The target was a CENP-V/GFA domain-containing protein.

Target sequence: MSKTYSGSCHCGLIKFEVLADIDHLRECNCSICIRRGALNFRVPAENLTVLTPLENAVLYQWGSETAEDYFCPKCGILPFRKPSQLTKAEIEAGKIPFTGWAVNARCLSGLNISQIPIVKIDGASL

Starting minibinder sequence: GTPDGMPMSEADVEALVAQLPNDEGKSLFRRNAKYYRRQGMTARHMRALHVRLKAYYERKVAAAQ

Nothing was measured in a lab: every structure was computed, and every outcome was judged from the predicted interface.

The first candidate carried Y35I, in the binder's second helix, and predicted binding improved. Tyr35 had rested against the target's Leu54 and Tyr70. Isoleucine kept Leu54 and traded Tyr70 for the target's Glu55, while binder Asn32 stopped packing against Leu54. A compact, branched side chain may fit this patch better than an aromatic ring. This candidate became the working design.

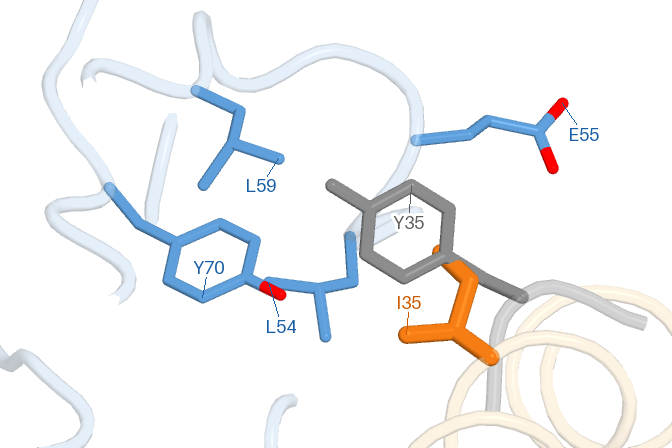
Y35I beside target Leu54, Glu55, Leu59 and Tyr70, with the old side chain in gray, the new one in orange and the target's residues in blue. Only one of the repeated predictions is pictured each time, with dashes for its possible hydrogen bonds; the discussion ignores those that don't recur across predictions.

Q39R, a turn further along that helix, left predicted binding about the same. Gln39 had hydrogen-bonded to the target's Glu68 and Tyr70, whereas arginine only grazed those residues and the nearby Leu59 and Gln61. Binder Tyr36 gained contact with target Leu54, and binder Tyr56 with target Glu17, which may have offset the lost bonds. The working design kept glutamine.

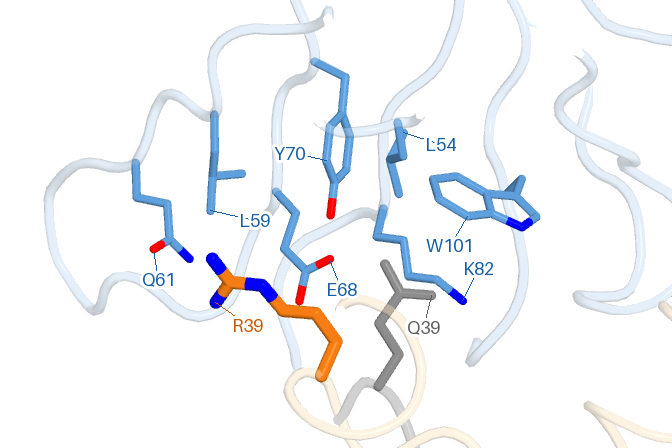
Q39R among target residues including Leu59, Gln61, Glu68 and Tyr70.

In the third helix, H45Y reduced predicted binding. His45 had lain against the target's Glu46, and the larger tyrosine reached target Ala45 as well. Elsewhere, however, binder Ile35 lost target Glu55, binder Ala48 lost target Glu46, and binder Gln39 lost its hydrogen bond to target Glu68. The ring may have gained its local contact by shifting the rest of the binder. Histidine stayed.

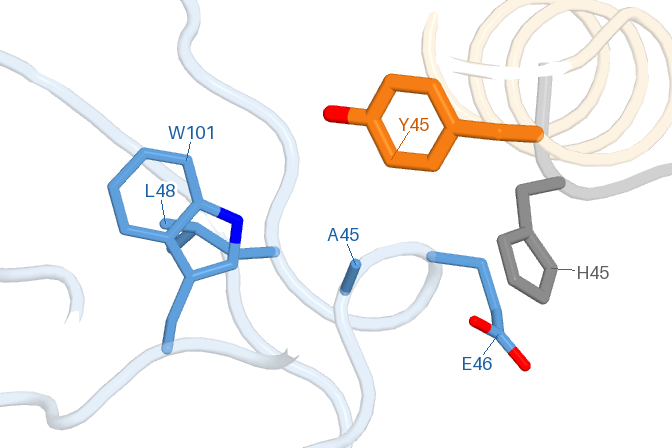
H45Y with target Ala45, Glu46, Leu48 and Trp101.

The swap L49I, also in the third helix, improved predicted binding. Leucine and isoleucine both sat against the target's Glu46, so the contacts did not explain the gain. The two have the same size but branch at different carbons, and a subtle difference in fit is one possibility. Ile49 joined Ile35 in the working design.

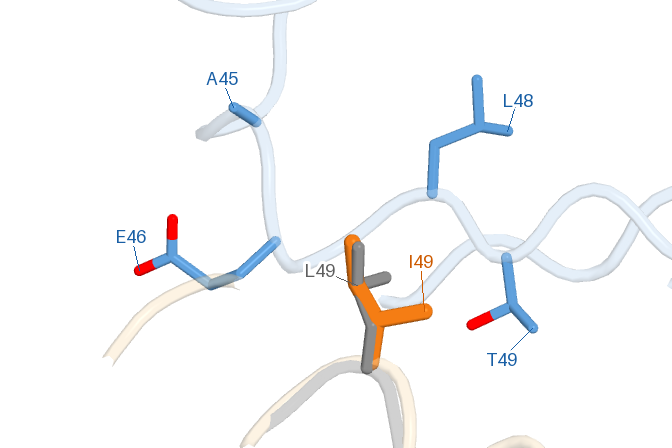
L49I next to target Ala45, Glu46, Leu48 and Thr49.

At the same position, I49K sharply reduced predicted binding. Where isoleucine had packed against the target's Glu46, the lysine candidate could not be placed reliably on the target at all. A neighbouring glutamate does not guarantee a salt bridge, and this position probably needs nonpolar packing more than an opposite charge. The swap was dropped.

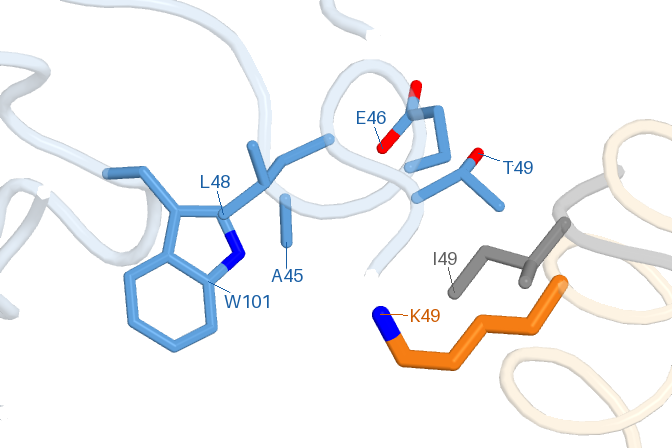
I49K shown with target Ala45, Glu46, Leu48, Thr49 and Trp101.

L28Y put an aromatic ring into the second helix, and predicted binding was greatly reduced. Leu28 had nestled against a target loop made of Leu51, Thr52 and Pro53. With tyrosine there was no dependable model of the complex from which to read contacts, but the ring was plausibly too bulky for so close an approach. Leucine was retained.

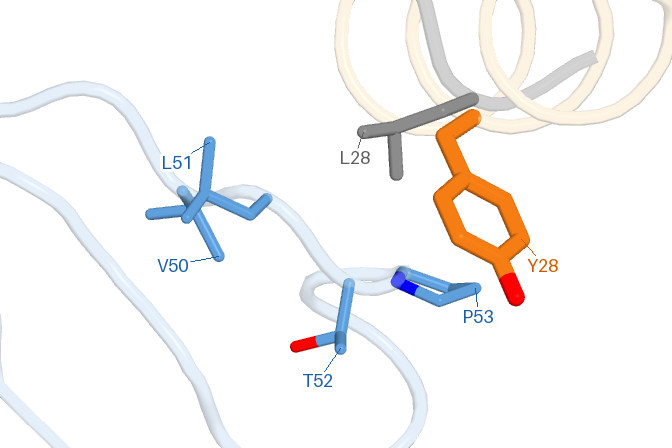
L28Y facing target Val50, Leu51, Thr52 and Pro53.

The next candidate, L28E, also reduced predicted binding by a wide margin. Leucine's contact with the target's Leu51, Thr52 and Pro53 gave way to an uncertain binding mode. Pressing a carboxylate against a largely nonpolar surface strips it of water with little in return, which may account for the loss. The working design stayed as it was.

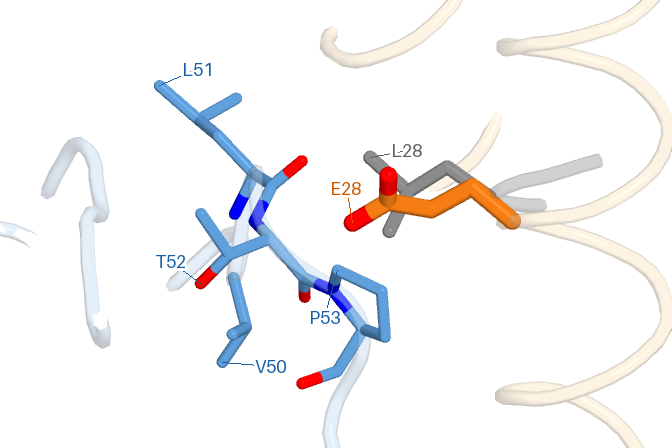
L28E alongside the target stretch from Val50 to Pro53.

With L28F, predicted binding was again far lower. No trustworthy arrangement replaced the packing of leucine against the target loop. Phenylalanine lacks tyrosine's hydroxyl and is thoroughly hydrophobic, so the two aromatic results together suggested a limit on size or shape at this position. It was not carried forward.

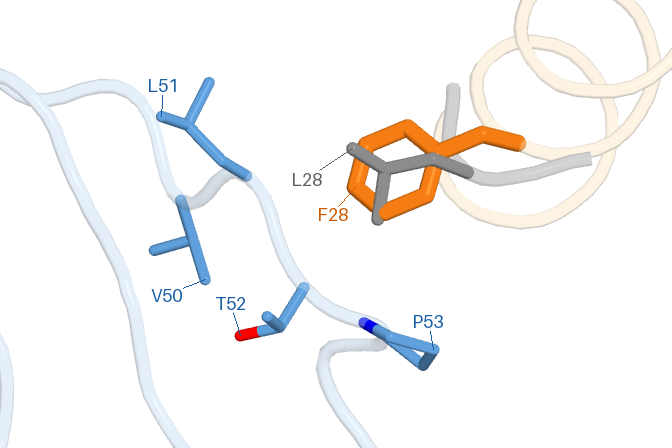
L28F near target Val50, Leu51, Thr52 and Pro53.

N32W, in the middle of the second helix, reduced predicted binding severely. Asn32 had made hydrogen bonds to the target backbone at Val50, Thr52 and Leu54, and the tryptophan candidate found no convincing position on the target. Asparagine's small amide can both donate and accept hydrogen bonds, a role that a large indole probably could not fill. Asparagine remained.

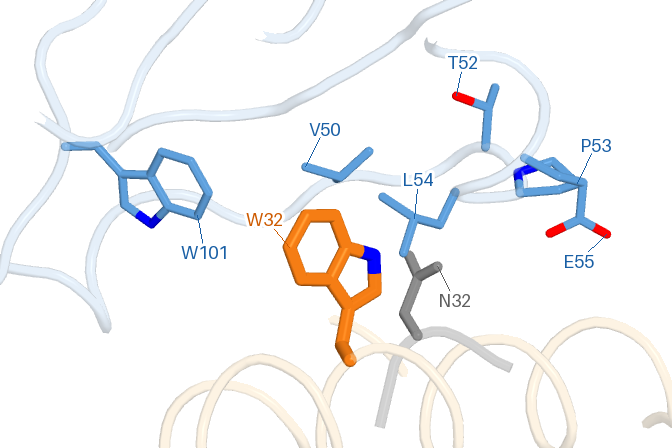
N32W with target residues including Val50, Thr52, Pro53 and Leu54.

Further along the second helix, R38H reduced predicted binding. In the working design, Arg38 formed a salt bridge with the target's Glu68 and a hydrogen bond with its Tyr70. Histidine, shorter and mostly uncharged, held no lasting contact with the target. Binder Arg52 picked up a hydrogen bond to target Asn47, apparently too little to compensate, and the swap was set aside.

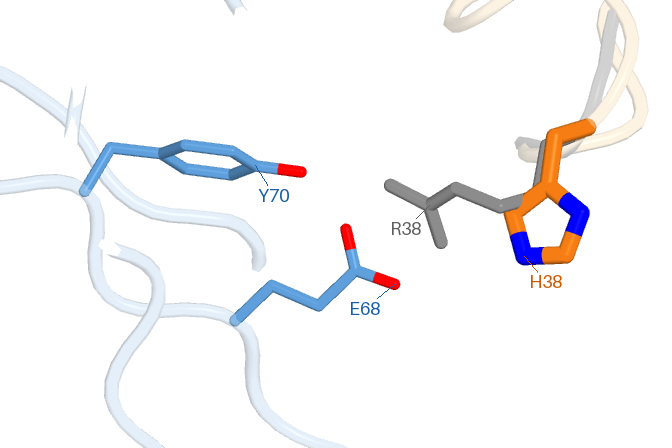
R38H opposite target Glu68 and Tyr70.

R38L likewise lowered predicted binding. Leucine could reproduce neither the salt bridge to target Glu68 nor the hydrogen bond to target Tyr70, and it found no stable partner of its own, although binder Asn32 gained packing against target Pro53 and Leu54. Both replacements pointed to the value of arginine's reach and charge, and Arg38 was kept.

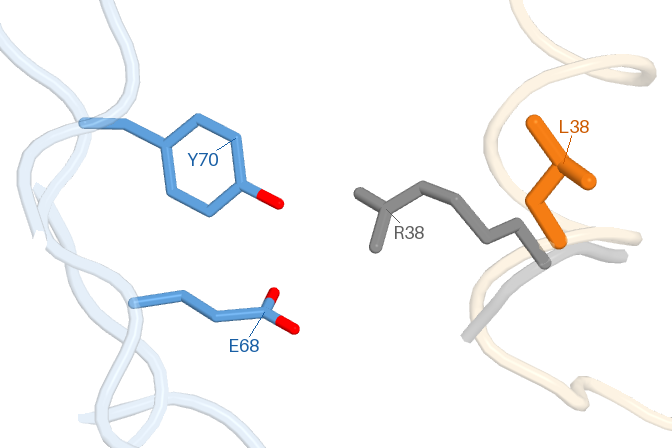
R38L with the target's Glu68 and Tyr70.

I35V trimmed a carbon from a second-helix side chain, and predicted binding was reduced. Valine still met the target's Leu54 but no longer its Glu55. Binder Asn32 gained contact with Leu54, while binder Arg38 lost its links to target Glu68 and Tyr70. Since isoleucine outranked both tyrosine and valine, an intermediate size seemed to suit this position, perhaps partly by keeping Arg38 aligned with its partners. Ile35 stayed.

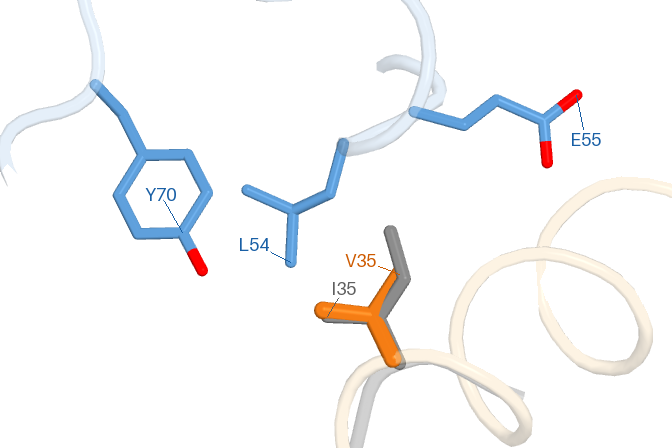
I35V beside target Leu54, Glu55 and Tyr70.

L28V trimmed a carbon elsewhere in that helix, and predicted binding was improved. Valine kept leucine's contacts with target Leu51, Thr52 and Pro53, and new ones appeared along the binder's third helix: Arg52 met target Thr49, Leu53 met target Leu51, and Tyr57 hydrogen-bonded to the Leu51 backbone. The smaller nonpolar side chain may have let the binder settle closer, consistent with the poor showing of the aromatic rings. Val28 entered the working design.

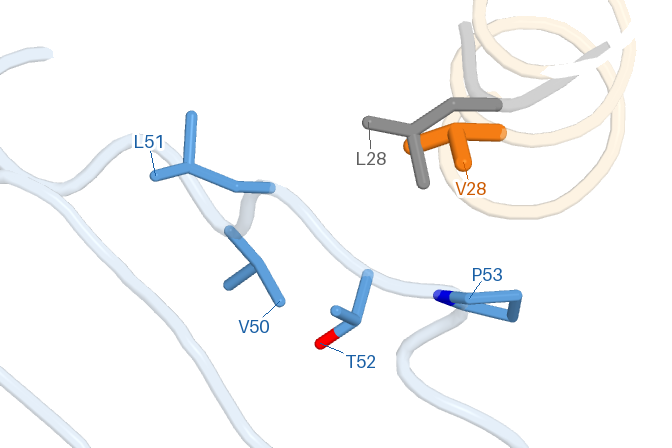
L28V facing target Val50, Leu51, Thr52 and Pro53.

The third-helix swap Y57R caused a large reduction in predicted binding. Arginine preserved tyrosine's hydrogen bond to the backbone of target Leu51, though binder Leu53 lost touch with target Thr49. That modest change hardly explained so large a drop. The ring may support the local packing in a way that a flexible, charged chain cannot. The swap was discarded.

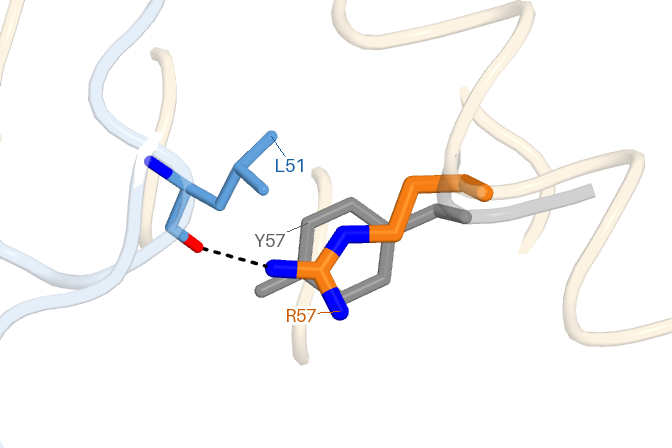
Y57R next to target Leu51.

After Y57F, predicted binding was essentially unchanged. Lacking the hydroxyl, phenylalanine gave up the backbone hydrogen bond and only brushed the target's Leu51. Arginine had kept the bond without the ring and fared far worse, so the ring appeared to be the more important feature. With nothing gained, the working design retained Tyr57.

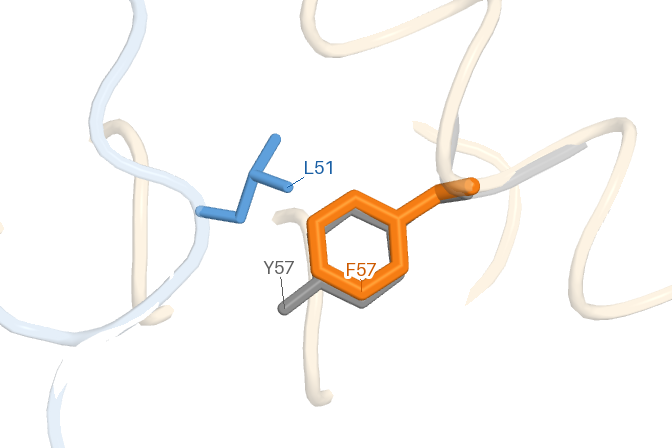
Y57F shown with target Leu51.

R59M, toward the end of the third helix, reduced predicted binding. Arg59 had formed a salt bridge with Glu17, on a strand of the target. Methionine is long but neutral, and it made no persistent contact; binder Ile35 also lost its packing against target Glu55. The charge pair seemed to contribute even this far along the helix, and arginine was kept.

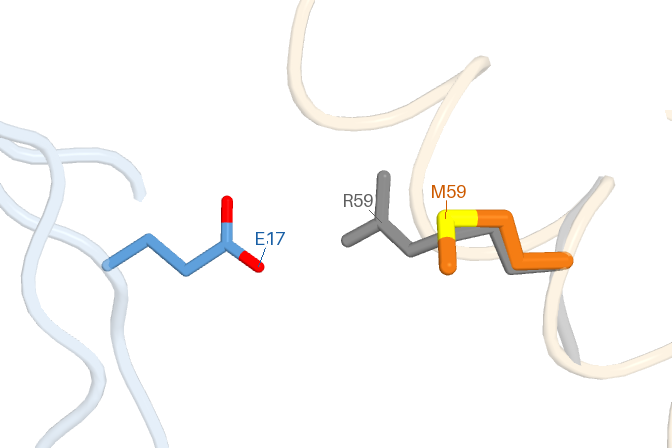
R59M opposite target Glu17.

Back in the second helix, N32I reduced predicted binding steeply. Asparagine's hydrogen bonds to the backbone of target Val50, Thr52 and Leu54 are beyond an isoleucine side chain, and the complex could no longer be modelled with confidence. Isoleucine is much smaller than tryptophan, so the loss of the polar amide was the likelier common cause. Asn32 stayed in place.

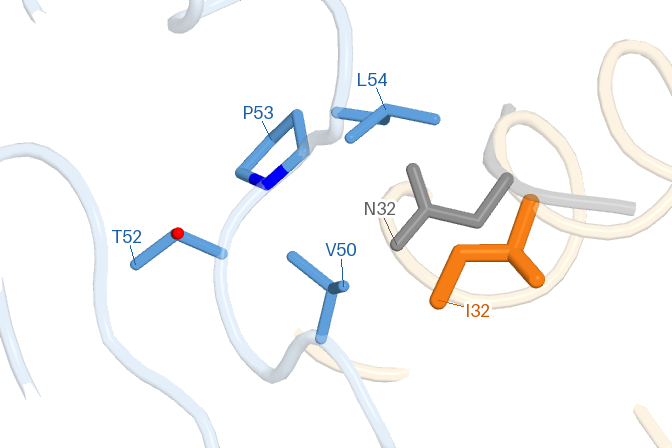
N32I alongside target Val50, Thr52, Pro53 and Leu54.

The candidate with H45E, early in the third helix, showed improved predicted binding. Like histidine, glutamate lay against the target's Glu46, but it also brought two negative charges close together, which would ordinarily be unfavorable. The contacts therefore offered no explanation. Glutamate often stabilizes the first turn of a helix, though that is only a guess here. Glu45 was carried forward.

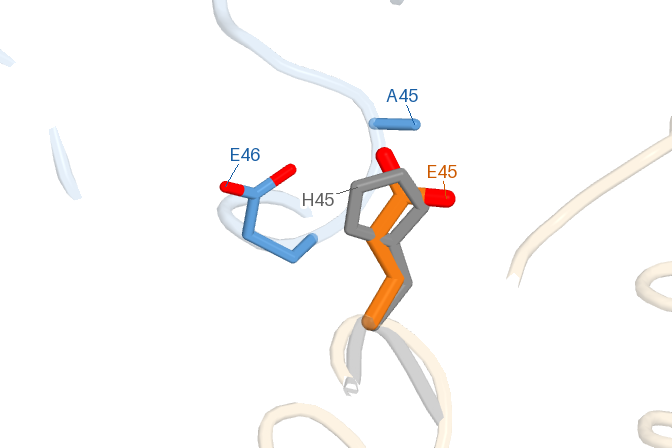
H45E beside target Ala45 and Glu46.

Y56F, in the same helix, made no appreciable difference to predicted binding. Both tyrosine and phenylalanine leaned on the target's Leu51, suggesting that the ring supplied the contact and the hydroxyl added little. The working design kept Tyr56.

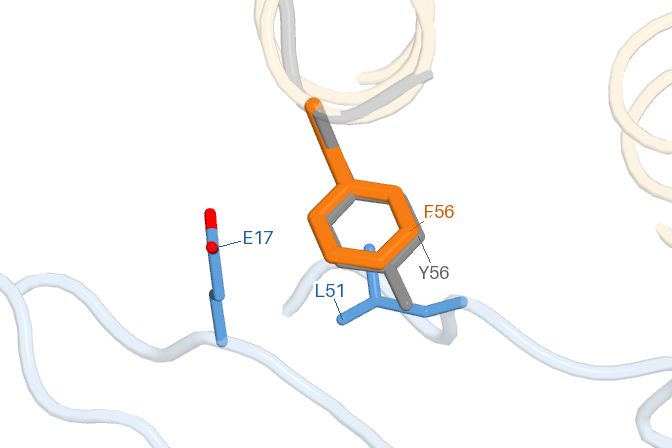
Y56F with target Glu17 and Leu51.

The best design overall combined Y35I, L49I, L28V and H45E. Its predicted binding was greatly improved over the start, and its interface was modelled with confidence.

Final minibinder sequence: GTPDGMPMSEADVEALVAQLPNDEGKSVFRRNAKIYRRQGMTAREMRAIHVRLKAYYERKVAAAQ

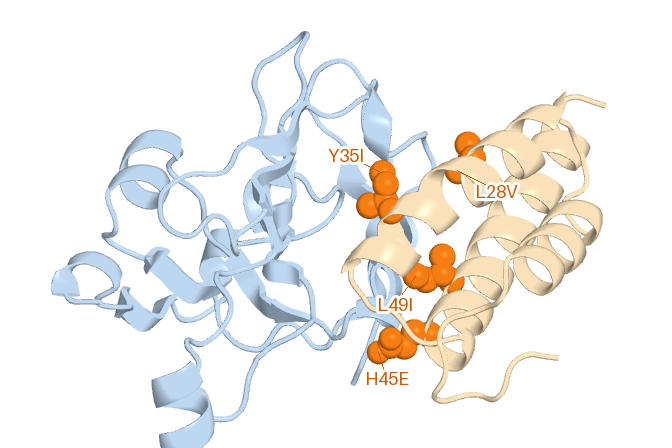
The whole final complex, with the target in pale blue, the binder in pale orange and the side chains that differ from the start as orange spheres.

The predictions favored a binder whose second and third helices closed around the target stretch from Thr49 to Glu55. At its centre, binder Asn32 hydrogen-bonded to the target backbone, and neither hydrophobic replacement was tolerated. On either side, the preference was for nonpolar side chains of a particular size: valine at binder position 28, against target Leu51, Thr52 and Pro53, and isoleucine at position 35, against target Leu54 and Glu55. In the binder's third helix, isoleucine did best at position 49, Leu53 covered target Thr49 and Leu51, and either tyrosine or phenylalanine served at positions 56 and 57.

Around that centre, the models favored long, positive side chains paired with the target's acids: binder Arg38 with Glu68, and binder Arg59 with Glu17. Binder Arg31 and Arg44 formed similar bridges to target Glu55 and Glu46, though neither was varied. Charge matching alone was a poor guide, since arginine at binder position 39 did no better than the hydrogen-bonding glutamine, and glutamate was preferred at position 45 despite the target's neighbouring Glu46.

On these predictions, the binder changes most worth avoiding were aromatic rings or an acid at position 28, a hydrophobic residue in place of Asn32, lysine at 49 and arginine at 57. Smaller but clear penalties followed tyrosine or valine at 35, tyrosine at 45, and the removal of arginine from 38 or 59.